# Mutating a minibinder against a DUF4864 domain-containing protein

Target, a DUF4864 domain-containing protein: MVFSALKSRFSLLLVLLSLSFAGSLHAQTFSDADRTAIRGVIQAQMDAFARDDAPAAFGFATPSLQTQFGSPSRFLALVREAYAPVYRPGSVWFGALKSSDGTPVQMVHLTDSKGASVLAIYFMERQKDGGWRIAGCRLLQDPGLDS

Starting binder: EKKKNYPYFPYPKDSDGKYDPYQAKYLESRGYKKIKETDKYVVLKKDNLVIEISNKGVAMYEEE

The two are predicted to dock like this:
């Protein structure tokens, strides 16, 4: 019947359109396990900095970052000189975990030794075994509480 | 003379090709002096320590 065939063609077209829209509406999410693991890695690295344990702190970096540095002691030296708010934070508060162009980003609000606010942005990488490692870190002025 | 440590502590995506001045201001507060600056990177020095900040990240080397 012509009426039945027309319905079938319209149904196929609507389904294809719906699939296109559904694909466009997907948002990247992080499980509770991912949130916990990412925070744990960052905290463990800060704990290693507190002990001046260069091998342990270096171990939380991605294999690519480890290869680039080649030396746990050089890694720690750079962190001590250029990343002092991460090396010796006053307070630590974990903010949003989100995706930036497909890269997981953990916001960490810190205070430095003088109590000034600092925003540390941790770029995270999931490993093949499901664990997480630190791919990079950027320090910014914390735009948080302007009031 | 200069021993460059090219390992950056990286930014995984292009951060618009410019460096962020916050970390340079922080280093200046710790006694570093800018010895070269463009809109894309800055080089700071204190004693024998040299730090470069760019859109790729932060690198450090020691001069002898």
């Amino acid at each position: 019947m012509v009426f039945s065939a027309l319905k079938s063609r319209f149904s196929l077209l609507l389904v294809l359109l719906s699939l296109s829209f559904a694909g466009s509406l997907h948002a990247q999410t992080f499980s509770d396990a991912d949130r916990t693991a990412i925070r744990g890695v960052i905290q463990a690295q800060m704990d290693a900095f507190a002990r001046d344990d260069a091998p342990a702190a270096f171990g939380f970096a991605t294999p690519s970052l480890q290869t680039q540095f080649g030396s746990p002691s050089r890694f720690l030296a750079l962190v001590r000189e250029a990343y002092a708010p991460v090396y010796r934070p006053g307070s630590v508060w974990f903010g949003a975990l989100k995706s930036s162009d497909g890269t997981p980003v953990q916001m960490v609000h810190l205070t430095d030794s003088k109590g000034a606010s600092v925003l540390a942005i941790y770029f995270m990488e999931r490993q093949k075994d499901g664990g997480w490692r630190i791919a990079g870190c950027r320090l910014l002025q914390d735009p948080g509480l302007d009031s | 003379e200069k021993k460059k440590n090219y390992p950056y502590f990286p930014y995984p995506k292009d951060s618009d090709g410019k460096y962020d001045p916050y970390q340079a201001k922080y280093l200046e507060s710790r006694g570093y002096k800018k010895i070269k600056e463009t809109d894309k990177y800055v080089v700071l020095k204190k004693d024998n320590l040299v730090i470069e900040i760019s859109n790729k990240g932060v690198a450090m080397y020691e001069e002898e």

Nothing here was measured: all structures and outcomes are computed predictions.

## Y26W

With Y26W in place, predicted binding was weaker than for the starting binder, which remained the working design. Tyr26, in the binder's helix, lay against target Ala84 and Pro85. The larger tryptophan met the same pair, so the contacts did not explain the loss.

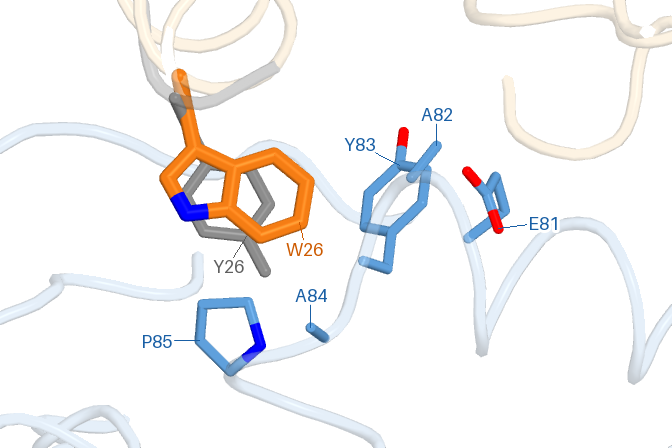
Y26W, with the old side chain gray, the new one orange, and target residues Glu81 to Pro85 blue. These views use one predicted model apiece and draw its polar contacts as dashes; only those that persist from model to model count as bonds in the text.

## P7K+Y8E+Y11F

Our calculations indicated that P7K+Y8E+Y11F disfavored complex formation. In the binder's first strand, Pro7 had rested on target Gln68 and Phe69, which Tyr8 only grazed, while loop residue Tyr11 met target Arg138. The mutant could not be placed reliably, leaving the cause open.

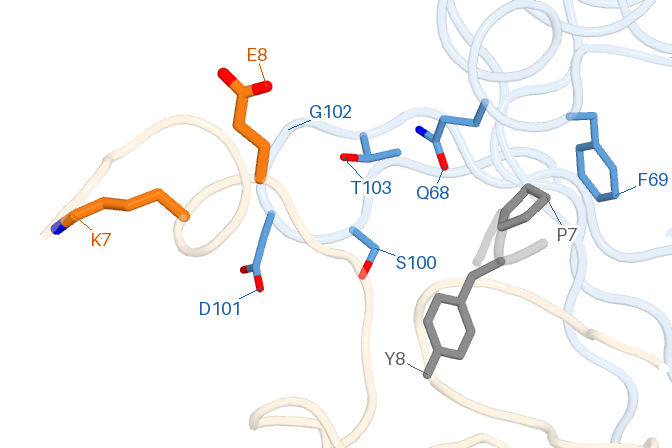
P7K+Y8E overlaid on the earlier pose, near target Gln68 and Phe69.

## P10E

Computationally, the binder carrying P10E bound far less favorably than the working design. Its first-strand Pro10 had lightly touched target Leu65 and Ala135 to Cys137. No dependable pose emerged, but a charge may have been unwelcome beside these uncharged residues.

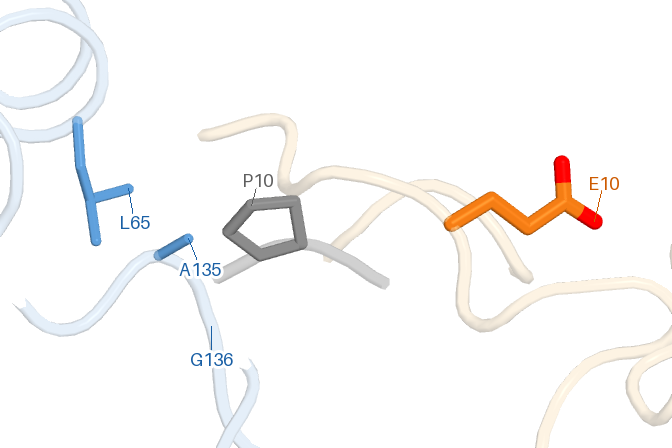
P10E overlaid on the earlier pose, near target Leu65, Ala135 and Gly136.

## F9M+Q23I+S54P

The F9M+Q23I+S54P mutant was predicted to bind worse. The binder's first-strand Phe9 had covered a largely nonpolar target patch: Leu65, Phe75, Leu78, Tyr83, Gly136 and Cys137. Methionine reached only Leu65, Phe69 and Tyr83. In the helix, Q23I traded a hydrogen bond to target Ala82's backbone for contact with Tyr83, while binder position 54 had no lasting contact. No single mutation could be blamed.

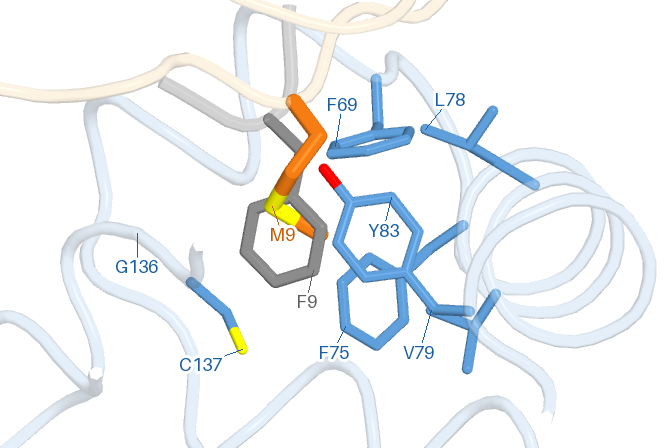
F9M among target Phe69, Phe75, Leu78 and Tyr83.

## P7F+Q23I

Under P7F+Q23I, modelled affinity moved downward. Binder Phe7 kept target Phe69 and exchanged Gln68 for Arg74 and Leu78, while Ile23 again gave up the hydrogen bond. Binder Phe9 also shifted from target Phe75 to Phe69, suggesting that the strand sat differently.

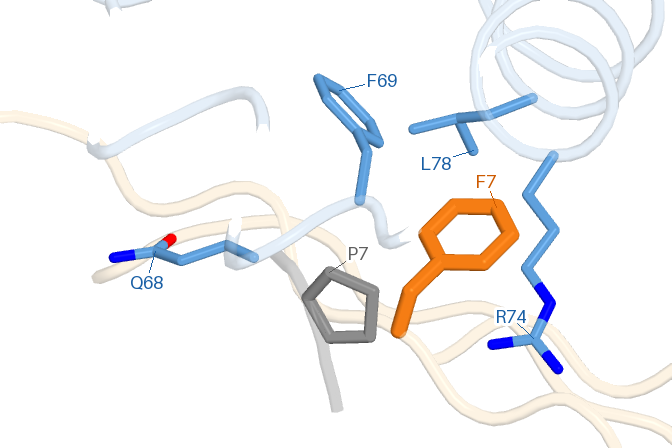
P7F beside target Gln68, Phe69, Arg74 and Leu78.

## F9A+K13L

With F9A+K13L in place, computed binding was weaker. Binder Ala9 merely brushed target Gly136, probably too short to cover the nonpolar patch. New contacts, from binder loop residue Leu13 to target Arg138 and from binder Tyr8 to target Tyr83 and Cys137, did not compensate.

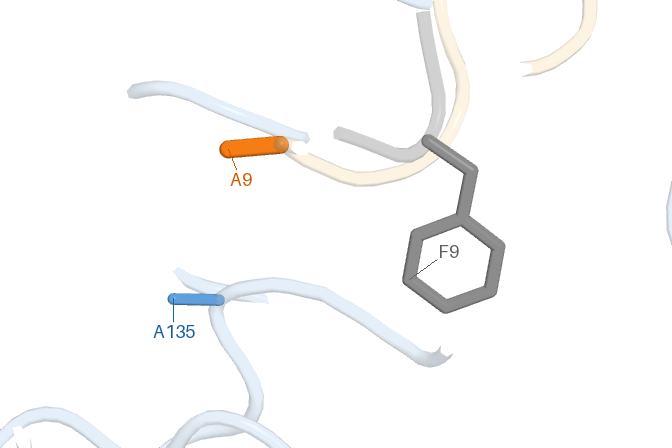
F9A near target Ala135, with the old binder overlaid on the new pose.

## Y11D+Y22R+A59V

Our calculations indicated that Y11D+Y22R+A59V strongly disfavored complex formation. Binder Tyr11 had met target Arg138, helix residue Tyr22 had lain along the target strand from Leu139 to Gln141, and Ala59 had skimmed target Leu78. Replacing two rings with charges plausibly cost packing, although the mutant's placement was uncertain.

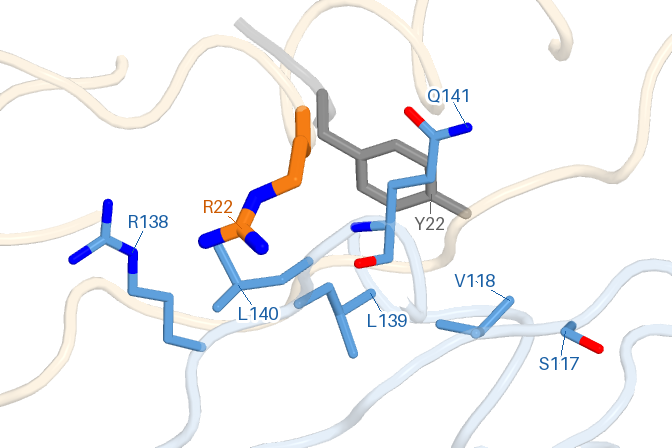
Y22R overlaid on the earlier pose, near target Val118 and Arg138 to Gln141.

## Y22R+V58F

Computationally, the binder carrying Y22R+V58F bound much less favorably and had no reliable pose. It again lost the Tyr22 ring, and enlarged Val58, a fifth-strand residue that had leaned on target Tyr83. Lost packing and crowding were both possible causes.

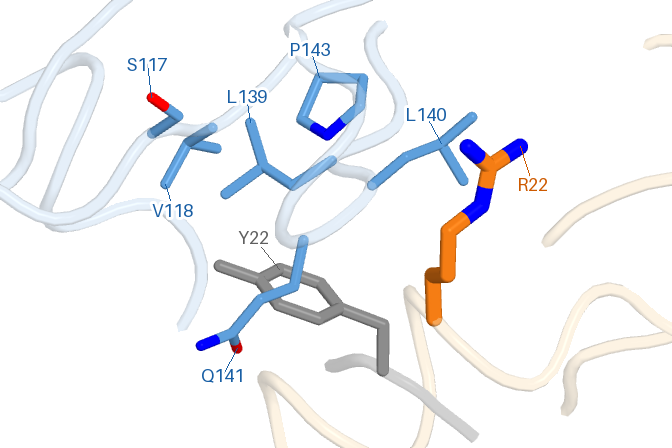
Y22R near target Val118, Leu139, Leu140 and Gln141.

## P7F+D14S+Q23N

The P7F+D14S+Q23N mutant was expected to bind far worse. Binder Pro7 had touched target Gln68 and Phe69, while loop residue Asp14 had no stable partner. Asparagine may have been too short for Gln23's hydrogen bond to target Ala82, but the pose was too uncertain to tell.

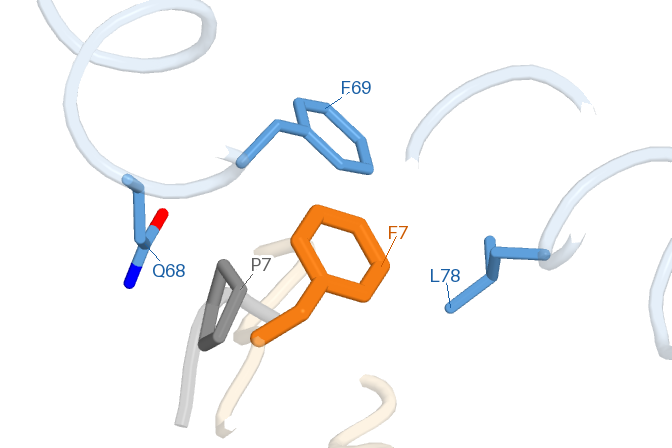
P7F near target Gln68, Phe69 and Leu78.

## F9M+D14S

Under F9M+D14S, predicted affinity rose sharply, and this mutant became the working design. Binder Met9 held target Leu65, Tyr83, Gly136 and Cys137, exchanging Phe75 and Leu78 for Phe69, and binder Tyr11 gained target Phe123. Ser14 made no lasting contact. Flexible methionine may have fitted the patch well here, but each mutation had also appeared in a poorer mutant, so neither earned sole credit.

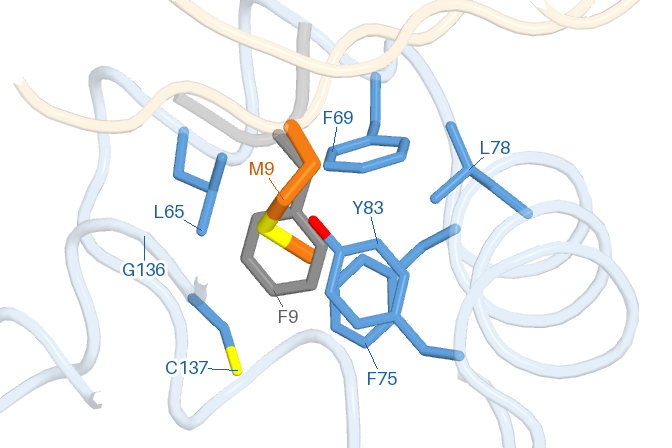
F9M among target Leu65, Phe69, Tyr83, Gly136 and Cys137.

## P7S

With P7S in place, predicted binding was stronger, and the mutation was carried forward. Binder position 7 kept target Phe69 and swapped Arg74 for Leu78. A small residue free of proline's backbone constraint may have let the strand settle against this helical surface.

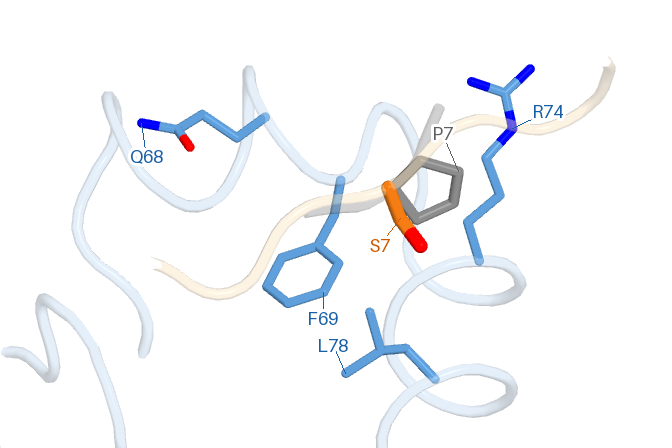
P7S beside target Gln68, Phe69, Arg74 and Leu78.

## R30N+I51L+M60E

Our calculations indicated that R30N+I51L+M60E heavily disfavored complex formation. Binder Arg30 and Ile51 had only glancing contacts, but fifth-strand Met60 had covered target Ala77, Leu78 and Glu81. Glutamate there might have repelled Glu81, though no trustworthy pose supported this.

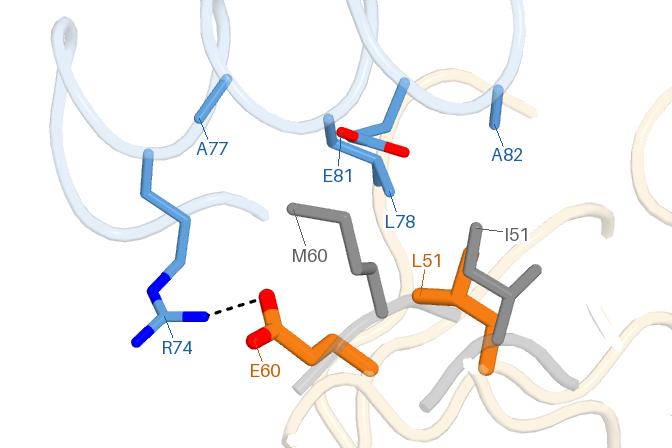
M60E+I51L near target Ala77, Leu78, Glu81 and Ala82.

## Y6H+Y22Q

Computationally, the binder carrying Y6H+Y22Q bound far less favorably. Its loop position 6 stayed peripheral. Binder Tyr22 had spanned target Val118 and Leu139 to Gln141, whereas glutamine retained only Leu140, making the missing ring the likelier cause.

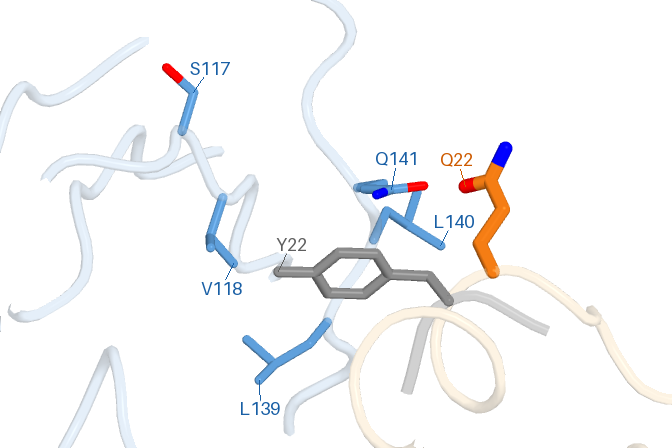
Y22Q beside target Val118, Leu139, Leu140 and Gln141.

## Y8E

The Y8E mutant was predicted to bind about as well as the working design, which stayed unchanged. Binder Tyr8 had rested on target Gln68, and glutamate only grazed that area, so the ring's contact seemed dispensable.

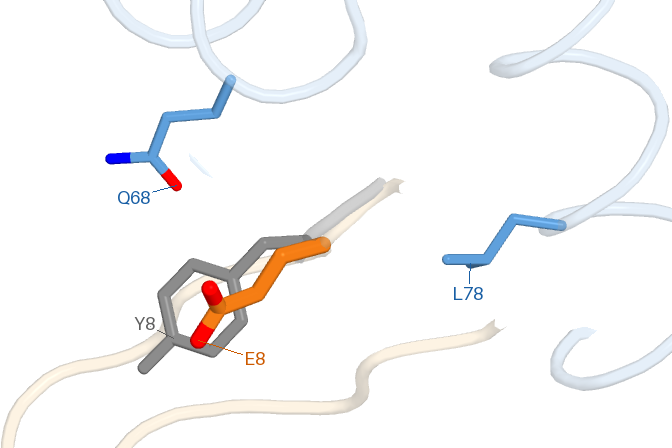
Y8E near target Gln68 and Leu78.

## Y11E+Y22W+Y26F

Under Y11E+Y22W+Y26F, computed affinity fell steeply. Binder Trp22 and Phe26 preserved their predecessors' contacts. Glu11 stayed on target Arg138 and hydrogen-bonded to Tyr83 but lost Phe123. That aromatic contact may have mattered, although the helix mutations could not be excluded.

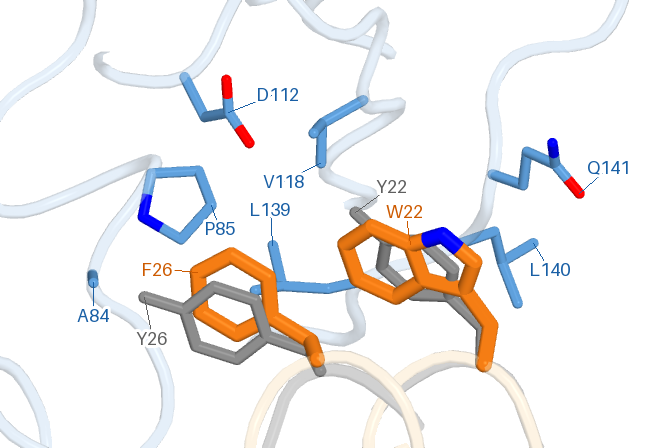
Y22W+Y26F beside target Ala84, Pro85, Val118 and Leu139 to Gln141.

## P10F+Q23I+R30K

With P10F+Q23I+R30K in place, modelled binding was much weaker. Binder position 10 left target Leu65, neighboring Met9 lost target Leu65 and Gly136, and Ile23 lacked the hydrogen bond to target Ala82. A salt bridge from binder Lys30 to target Glu81 did not offset these losses. Replacing proline may have dislodged the first strand.

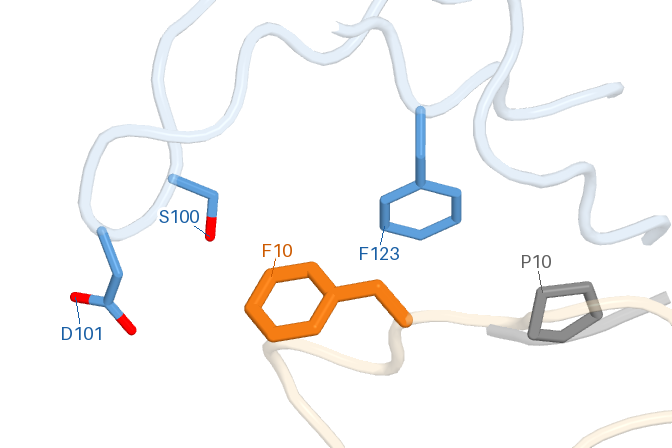
P10F near target Ser100, Asp101 and Phe123, with the old binder overlaid on the new pose.

## Y8E+Q23I+L49I

Our calculations indicated that Y8E+Q23I+L49I favored complex formation, and all three mutations joined the working design. Binder Ile23 gave up the hydrogen bond but nestled against target Ala82, Tyr83 and Leu139. Binder Tyr22 gained target Pro85 and a hydrogen bond to Asp112. Binder Glu8 made only light contact, and fourth-strand Ile49 let go of target Glu81. Y8E alone had been neutral and Q23I had appeared in poorer mutants, so the gain may have depended on the combination.

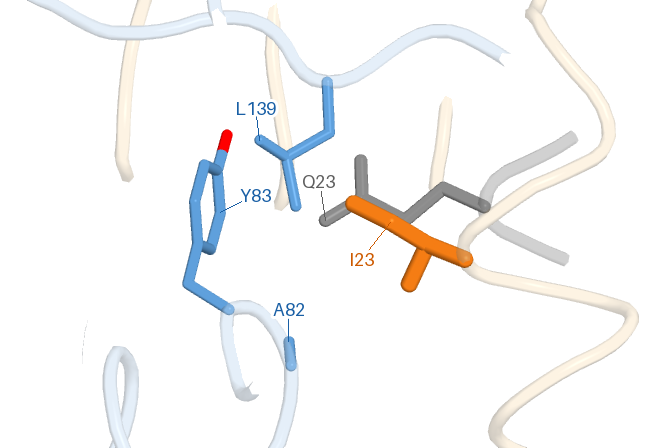
Q23I beside target Ala82, Tyr83 and Leu139.

## Y11K+Y22F+M60F

Computationally, the binder carrying Y11K+Y22F+M60F bound far less favorably and was set aside. Binder Lys11 put a positive charge where tyrosine had met target Phe123 and Arg138, Phe22 lacked the hydroxyl to bond with target Asp112, and Phe60 added bulk where methionine had met a target helix. Without a dependable pose, these explanations remained conjecture.

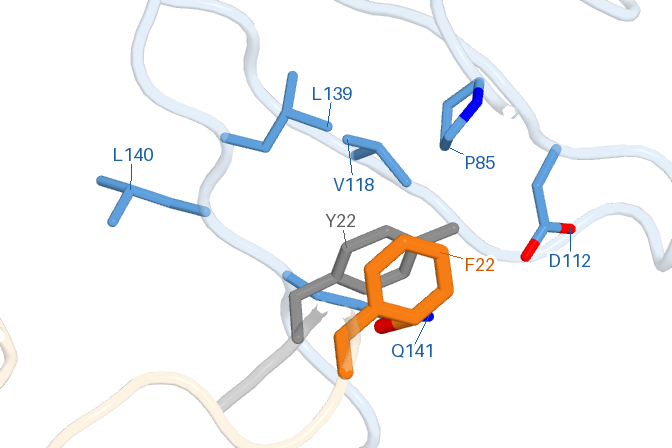
Y22F near target Pro85, Asp112, Val118 and Leu139.

## The final design and the target's preferences

The best design carried P7S+Y8E+F9M+D14S+Q23I+L49I and was predicted to bind far better than the starting binder, with a confidently modelled interface.

Final binder: EKKKNYSEMPYPKSSDGKYDPYIAKYLESRGYKKIKETDKYVVLKKDNIVIEISNKGVAMYEEE

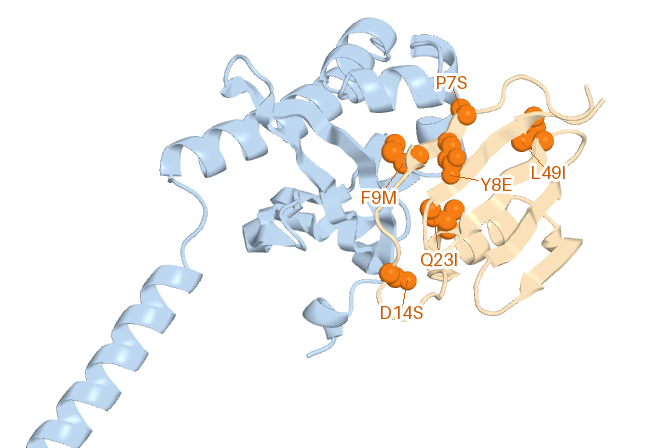
The final complex, with the target pale blue, the binder pale orange and the mutated side chains as orange spheres.

The predictions favored a binder whose first strand covered the target's nonpolar surface around Leu65, Phe69 and Tyr83. That meant a small serine at binder position 7, a sizeable hydrophobic residue at 9 (methionine, when paired with Ser14) and proline at 10. Position 8 tolerated glutamate.

They also favored keeping three binder tyrosines: Tyr11 against target Phe123 and Arg138, Tyr22 along target Leu139 to Gln141 and bonded to Asp112, and Tyr26 on target Ala84. Binder Val58 and Met60 supplied nonpolar contact with target Tyr83 and the helix around Leu78, respectively, while Ile23 was favored only alongside Glu8 and Ile49.

The clearest things to avoid were glutamate at binder position 10 and tryptophan at 26, each tested alone. With less certainty, because other mutations came along, the predictions also disfavored large residues at 7, alanine at 9, phenylalanine at 10 or 58, and any tested replacement of Tyr11, Tyr22 or Met60.